Side-chain swaps in a minibinder against Bradyrhizobium AlkB

The binder covers a broad surface of the alpha-ketoglutarate-dependent dioxygenase AlkB from Bradyrhizobium: an exposed strand edge, a proline-rich loop beside it, and hydrophobic patches on neighboring helices and strands. Every structure and binding effect described here is a computer prediction, not a measurement.

Target sequence: MASFGYRYDYGSRRLECAEPIPPWLNGIVAAIQSFGGASTEIGQILCTEYDRGVGIGWHRDKPHFDRIFGLSLGSACKFRFRCRTENGWERFTLDAAPRSLYLMAGDARQIWEHSIPPVEAPRYSITFRTMVETVRGAKASR

Starting binder, 74 residues: MSLDIVALRELDDDDADADAVLRAAKRVARRAREAIRRSGTDEVTFDAGGPRFEARPGRAGRRGRLLEITINVR

Predicted structure:
Amino acid sequence: MASFGYRYDYGSRRLECAEPIPPWLNGIVAAIQSFGGASTEIGQILCTEYDRGVGIGWHRDKPHFDRIFGLSLGSACKFRFRCRTENGWERFTLDAAPRSLYLMAGDARQIWEHSIPPVEAPRYSITFRTMVETVRGAKASR
Amino acid sequence: MSLDIVALRELDDDDADADAVLRAAKRVARRAREAIRRSGTDEVTFDAGGPRFEARPGRAGRRGRLLEITINVR
Repeated sequence: MASFGYRYDYGSRRLECAEPIPPWLNGIVAAIQSFGGASTEIGQILCTEYDRGVGIGWHRDKPHFDRIFGLSLGSACKFRFRCRTENGWERFTLDAAPRSLYLMAGDARQIWEHSIPPVEAPRYSITFRTMVETVRGAKASR
Repeated sequence: MSLDIVALRELDDDDADADAVLRAAKRVARRAREAIRRSGTDEVTFDAGGPRFEARPGRAGRRGRLLEITINVR
């Protein structure tokens, strides 16, 4: 992967590309910081385009991301969640209307898997990911 | 079993113009597709009127195209 700029990644102890947040997202970032706490530091922004009929199978986001905020645009979608229990599976579905802002944290990030069934019309998702702050062999992030 | 998901209402009008954000996302996606086509590679870096972006095919869905566009800000 070719990258321009860089930032330090405490998890991998590597310099990675760093770019300023696009100005057209400034209002969203402010809303996220008001919602998620003043110390919310965004490490990665992911813009995803879904064509009609496209979805994402069951998964968890990578463990080096901490909290994940999402902005859903375009068509509505269903966020499906599942986790194992002693008696099988527990399931939950969140209906994400266009222009909704959401937060995934805690158990939603560490225990539950999520998926999106195929969308019926083009959808755009903007995901704002914070990083787990970890110093190898020294201190645990709080 | 606790599920810590908070779904907010629609964006506040004071926070952002959601239509403008959608238009910008569509513009960036279009430029990402053009950059991939020109490069002939699965992963490309491009400029879309500001920070440089990375674009690549995303996590495989059932069928169809998923386009992921990443901005590393930290």

In the starting model, the binder's fourth strand pairs with target I45, C47 and E49, and its helix lies across target W24, I28 and L73. Each design applies one or two swaps to the baseline, the best binder so far. Swaps always name binder residues.

Design 1. The A16I + L66R variant is predicted to bind the target about as well as the baseline, here the starting binder. In the loop before the binder's helix, isoleucine keeps alanine's contact with target I28 and trades G27 for L71. On the fourth strand, arginine still lies against target T48, Y50 and I56, giving up V54 but hydrogen bonding to the G55 backbone. Binder D19 loses its salt bridge to target R99. Gains and losses may cancel, and neither swap is kept.

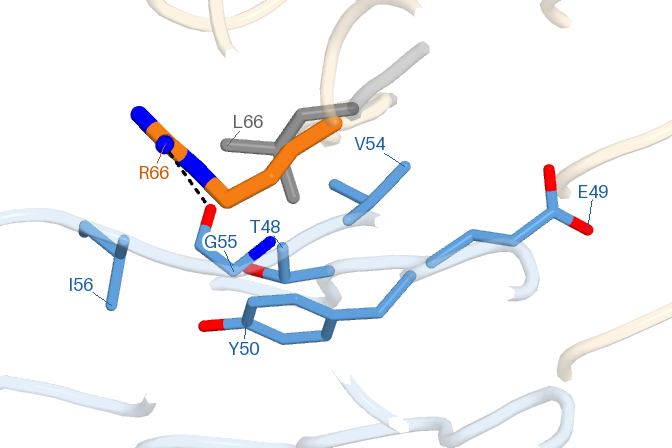
L66R, old side chain in gray and new in orange, with target residues including T48, Y50, V54, G55 and I56 in blue. Here and below, any dashes link polar atoms that lie close in one sampled model; only those that persist from model to model count as bonds in the text.

Design 2. With E68K, predicted affinity for the target holds steady. Glutamate and lysine both rest against target L46 from the fourth strand, which suggests that the carbon stem matters more here than the charge at its tip. The bridge from binder D19 to target R99 again disappears without evident cost. The baseline stays.

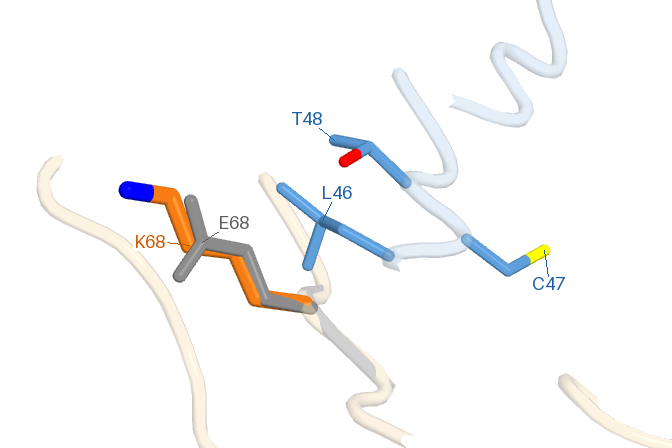
E68K beside target L46, C47 and T48.

Design 3. After A24D + P51Q, the binder is predicted to hold the target more tightly than the baseline does. On the helix, aspartate touches target W24 just as alanine did. On the third strand, proline lay against target E19, P20 and P22; glutamine keeps P22 and hydrogen bonds to the P20 backbone. Its amide can donate to an exposed carbonyl, a plausible source of the gain, although the swaps are not tested separately. Both enter the baseline.

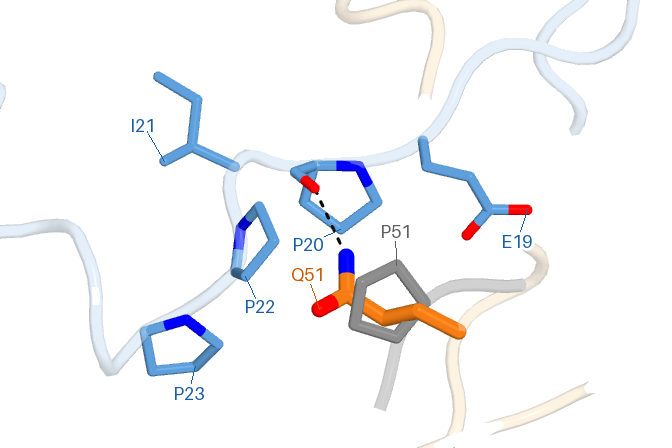
P51Q beside the target loop from E19 to P23.

Design 4. Upon L67Y, the complex is expected to form less readily. Either residue pairs with target E49 through the backbone of the fourth strand, so the larger ring adds no contact of its own. Elsewhere, binder I71 leaves target E19, while binder L8 reaches target A96. These shifts do not clearly explain the decline, and leucine stays.

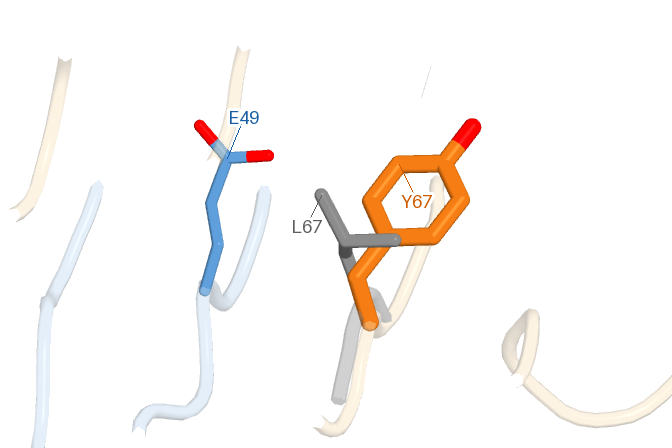
L67Y near target E49.

Design 5. The L22Y + V73K variant is predicted to bind far less avidly than the baseline. On the helix, tyrosine retains leucine's contacts with target L73 and Y124 and adds G74. Near the binder's C-terminus, valine nestled against target I21, G43 and I45 and made a backbone hydrogen bond with G43; lysine finds no stable partner. A long, charged side chain probably suits that hydrophobic spot poorly, though tyrosine may share the blame. Both are dropped.

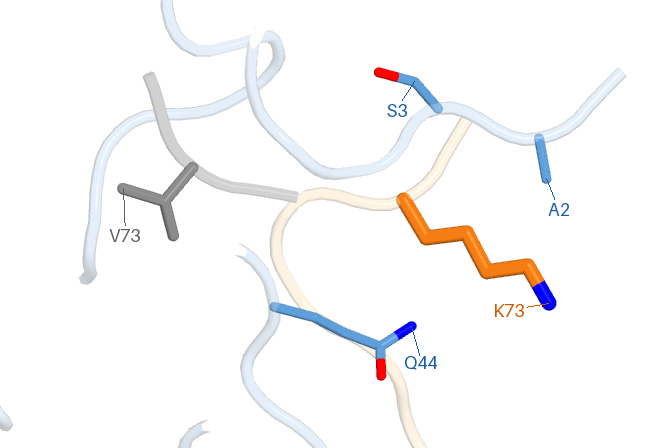
V73K with target A2, S3 and Q44, the old binder superimposed on the new pose.

Design 6. The swap I5G leaves predicted affinity about level. In the baseline's N-terminal loop, isoleucine only grazes target A105 and A108. Glycine makes a backbone hydrogen bond with A105, and neighboring binder D4 makes one with target A108. Backbone bonding may make up for a side chain that contributes little, but the baseline is unchanged.

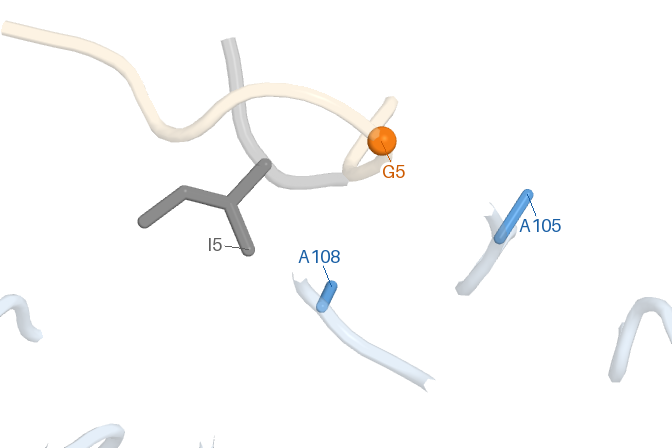
I5G near target A105 and A108, with the old binder overlaid on the new pose.

Design 7. After N72S, the modelled binder holds on about as tightly as the baseline does. At the end of the fourth strand, the shorter serine loses asparagine's hydrogen bond to target Q44 but preserves the backbone pairing with target E19. The Q44 bond seems dispensable, perhaps because water can replace it. The swap is not adopted.

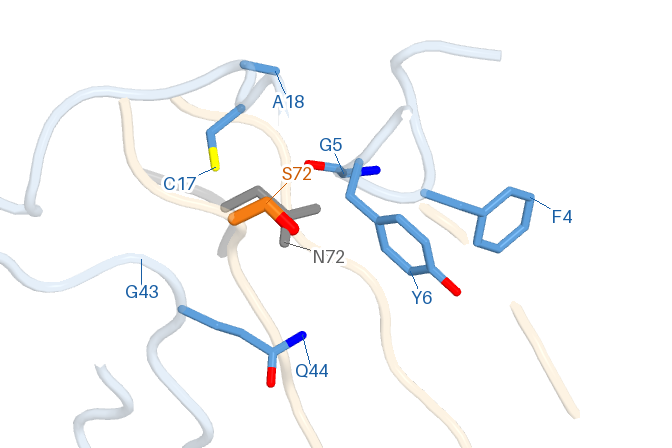
N72S among target residues including C17, A18, G43 and Q44.

Design 8. With R33L + L66W, the complex is predicted to form less readily. On the helix, arginine's salt bridge to target E49 gives way to a faint touch from leucine, which cannot hydrogen bond through its side chain. On the fourth strand, tryptophan keeps target T48, Y50 and V54 but loses I56. Either loss could account for the result, and neither swap is retained.

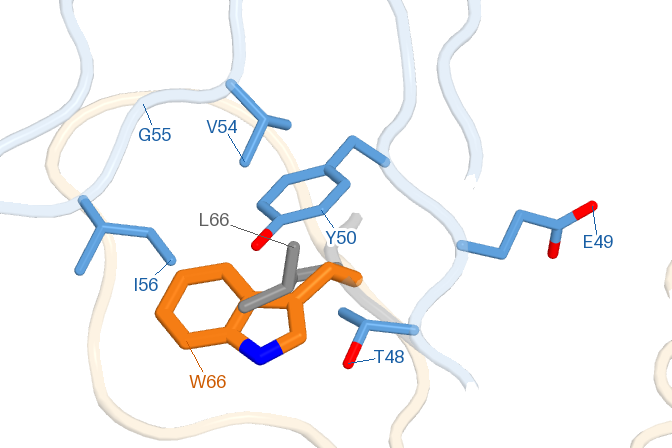
L66W against target T48, Y50, V54 and I56.

Design 9. The Q51E variant is predicted to bind less avidly than the baseline. Glutamate still touches target P22, but the hydrogen bond to the P20 backbone is gone. The two side chains are nearly the same shape, yet a carboxylate has no hydrogen to offer a carbonyl, and it brings negative charge near target E19. This supports a role for the donor in design 3. Glutamine stays.

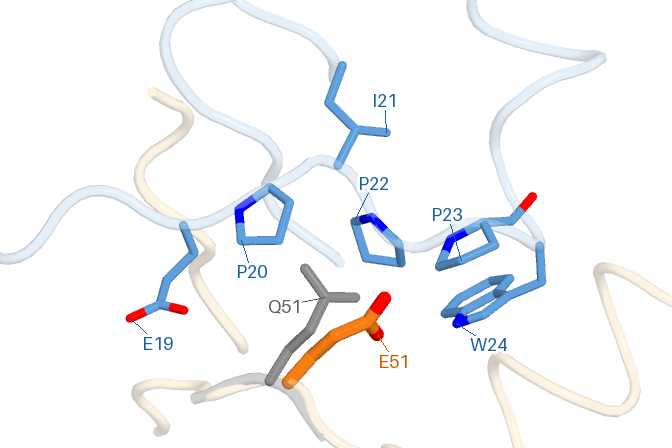
Q51E beside target E19, P20, I21 and P22.

Design 10. Through R33W, predicted affinity for the target rises. This helix position exchanges its salt bridge with target E49 for a hydrogen bond, presumably from the indole NH, and binder V73 gains contact with target E19. Arginine and tryptophan can both donate to E49, unlike the leucine of design 8. Tryptophan may do better because it is less flexible and cheaper to strip of water, though the contacts cannot establish that. R33W joins the baseline.

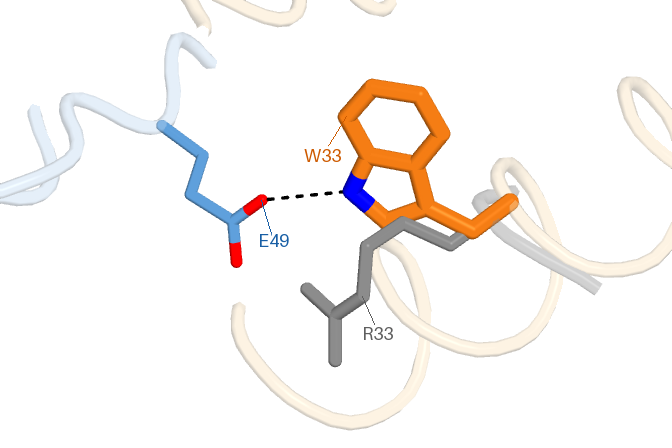
R33W facing target E49.

Design 11. After S2Y, the binder is expected to hold on more loosely than the baseline does. At the N-terminus, serine skims target D107 and W112, while tyrosine skims only W112. At the other end of the chain, binder V73 and R74 lose their contacts with target E19, and binder T70 leaves target L46. The ring may shift the binder's seating, but the local contacts do not show how. Serine stays.

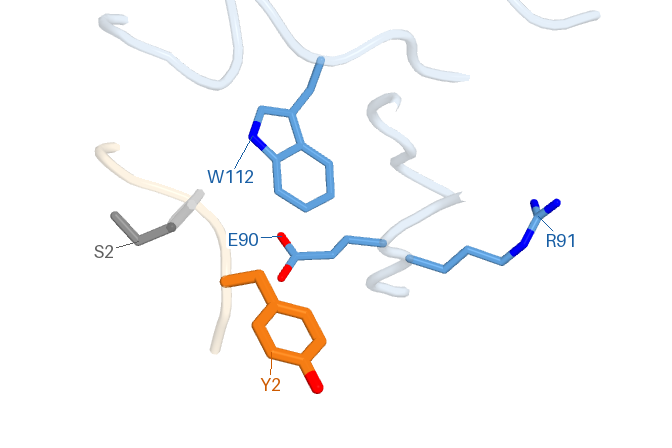
S2Y near target E90, R91 and W112.

Design 12. Upon V6I + I69L, the modelled complex forms far less readily. On the first strand, valine touched target F81, whereas isoleucine meets L103 instead. On the fourth, leucine preserves the backbone pairing with target C47 and also packs against it. However, binder Q51 loses its bond to target P20, and binder T70 and V73 lose target L46 and E19, respectively. Small changes in shape seem to disturb a wider fit, with no way to tell which swap is responsible. Both are discarded.

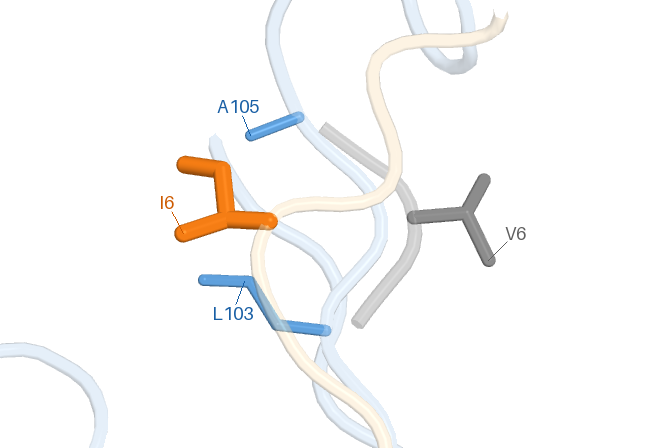
V6I near target L103 and A105, with the old binder aligned to the new pose.

Design 13. The R9L variant is expected to bind far less avidly than the baseline. This first-strand position keeps its backbone pairing with target L101, but leucine misses target F35, which arginine touched. Binder L11 also loses its packing against target I28 and R99, and binder A25 leaves target W24. Arginine's long side chain may cover the aromatic ring and steady the following loop in a way that a shorter, branched one cannot. It remains in place.

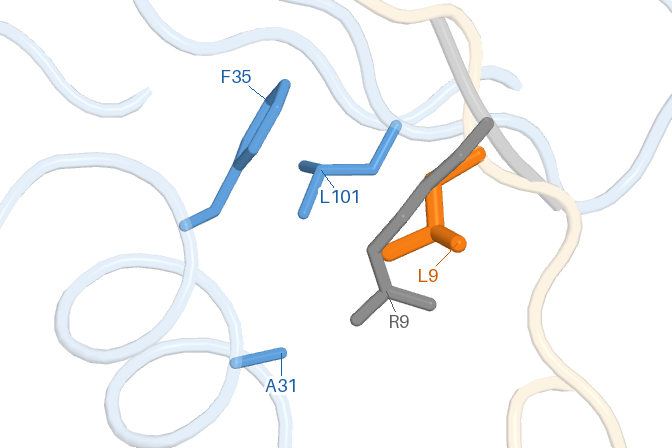
R9L with target A31, F35 and L101.

Design 14. When I5G is made on the baseline that now carries W33, predicted affinity holds steady. This time isoleucine starts out against target L103, and glycine trades that contact for the backbone hydrogen bond with target A105. As in design 6, the side chain appears expendable, and the swap is not carried forward.

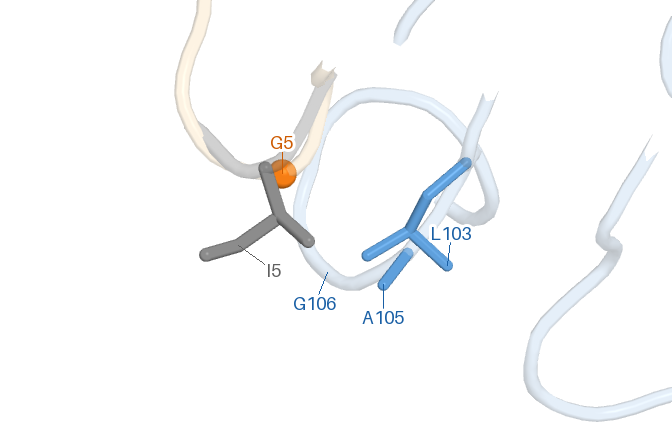
I5G beside target L103, A105 and G106.

Design 15. After E68P, the binder is predicted to grip more loosely than the baseline does. Glutamate lay against target L46, but proline only brushes L46, C47 and T48, and binder R9 loses target F35. Since lysine is tolerated here, lost charge is an unlikely cause. More probably, proline's short reach, constrained backbone and missing NH fit poorly in a paired strand. Glutamate stays.

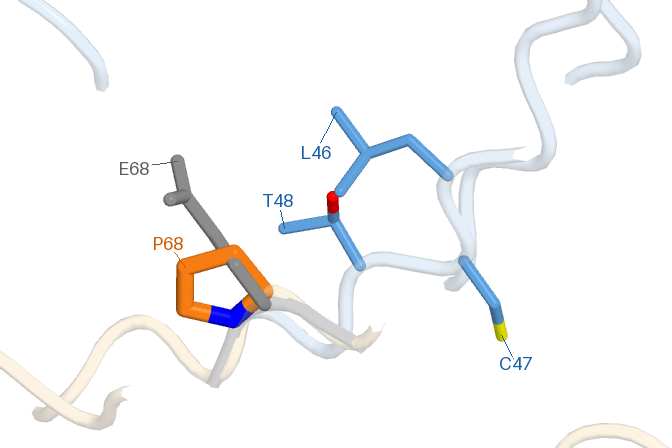
E68P next to target L46, C47 and T48.

Design 16. With R52H, the complex is expected to form about as readily. On the third strand, both residues make a hydrogen bond to target E19 through their backbone, and histidine also leans against it. The shared backbone bond may explain why the side chain makes so little difference. The baseline stands.

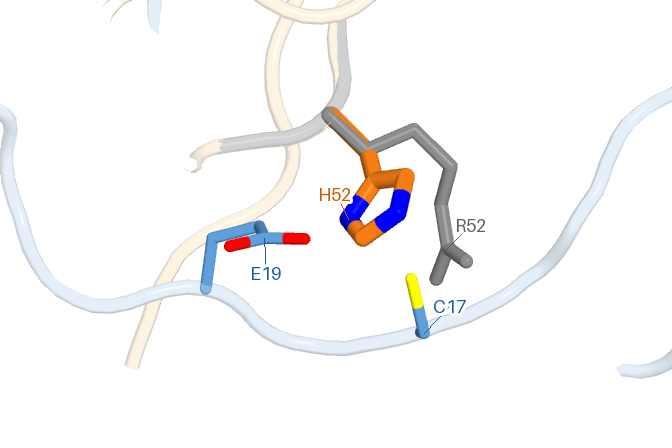
R52H near target C17 and E19.

Design 17. The D4K variant is predicted to bind far less avidly than the baseline. In the N-terminal loop, aspartate lightly touches target A105 through A108, while lysine makes no lasting contact, even with acidic D107 nearby. Farther off, binder R65 loses a backbone hydrogen bond to target D51, and binder V73 and R74 lose target E19. So slight a local contact does not explain so large a drop; aspartate may help shape the loop. The swap is rejected.

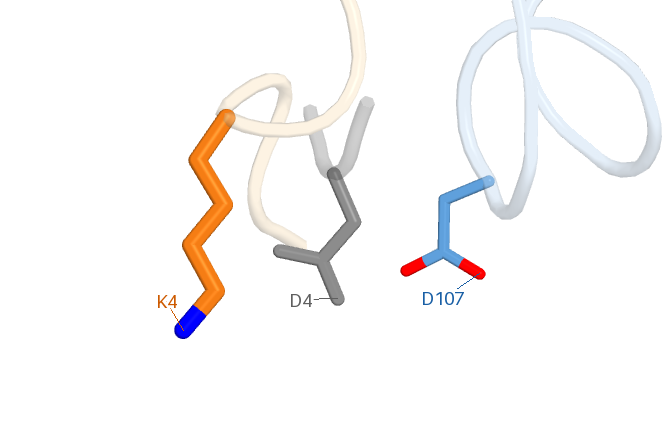
D4K near target D107.

The best binder overall is design 10, which carries A24D + P51Q + R33W. It is predicted to bind far better than the starting binder, and its interface is modelled with confidence.

Final binder: MSLDIVALRELDDDDADADAVLRDAKRVARRAWEAIRRSGTDEVTFDAGGQRFEARPGRAGRRGRLLEITINVR

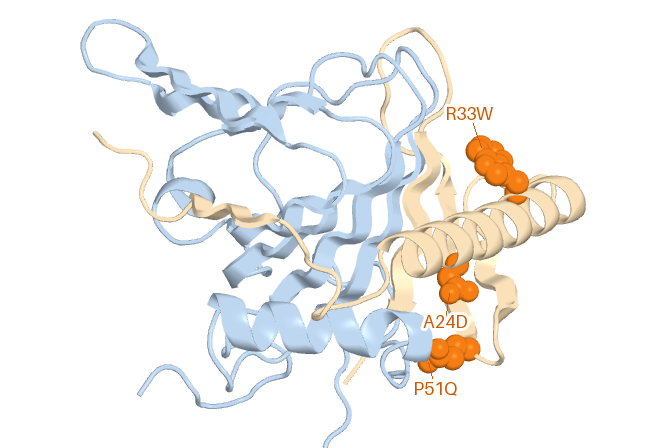
The whole final complex, with the target in pale blue, the binder in pale orange and the side chains changed from the start as orange spheres.

The predictions favor a binder that pairs backbones at two sites: binder L67, I69, I71 and V73 with target E49, C47, I45 and G43, and binder A7, R9 and L11 with target L103, L101 and R99. Hydrophobic side chains fill in around them, with binder L11 and V21 on target I28, binder L22 on target L73 and Y124, and binder V73 on target I21 and I45. The preferred polar contacts come from neutral donors, glutamine at binder 51 for the target P20 backbone and tryptophan at 33 for target E49. Binder 9 does best with arginine's reach to target F35.

Binder positions 5, 52 and 72 tolerate the swaps tried, and 68 accepts either charge. The predictions argue against glutamate at 51, leucine at 9, proline at 68, lysine at 4 and tyrosine at 2 or 67. They also disfavor L22Y + V73K, R33L + L66W and V6I + I69L, though only as pairs.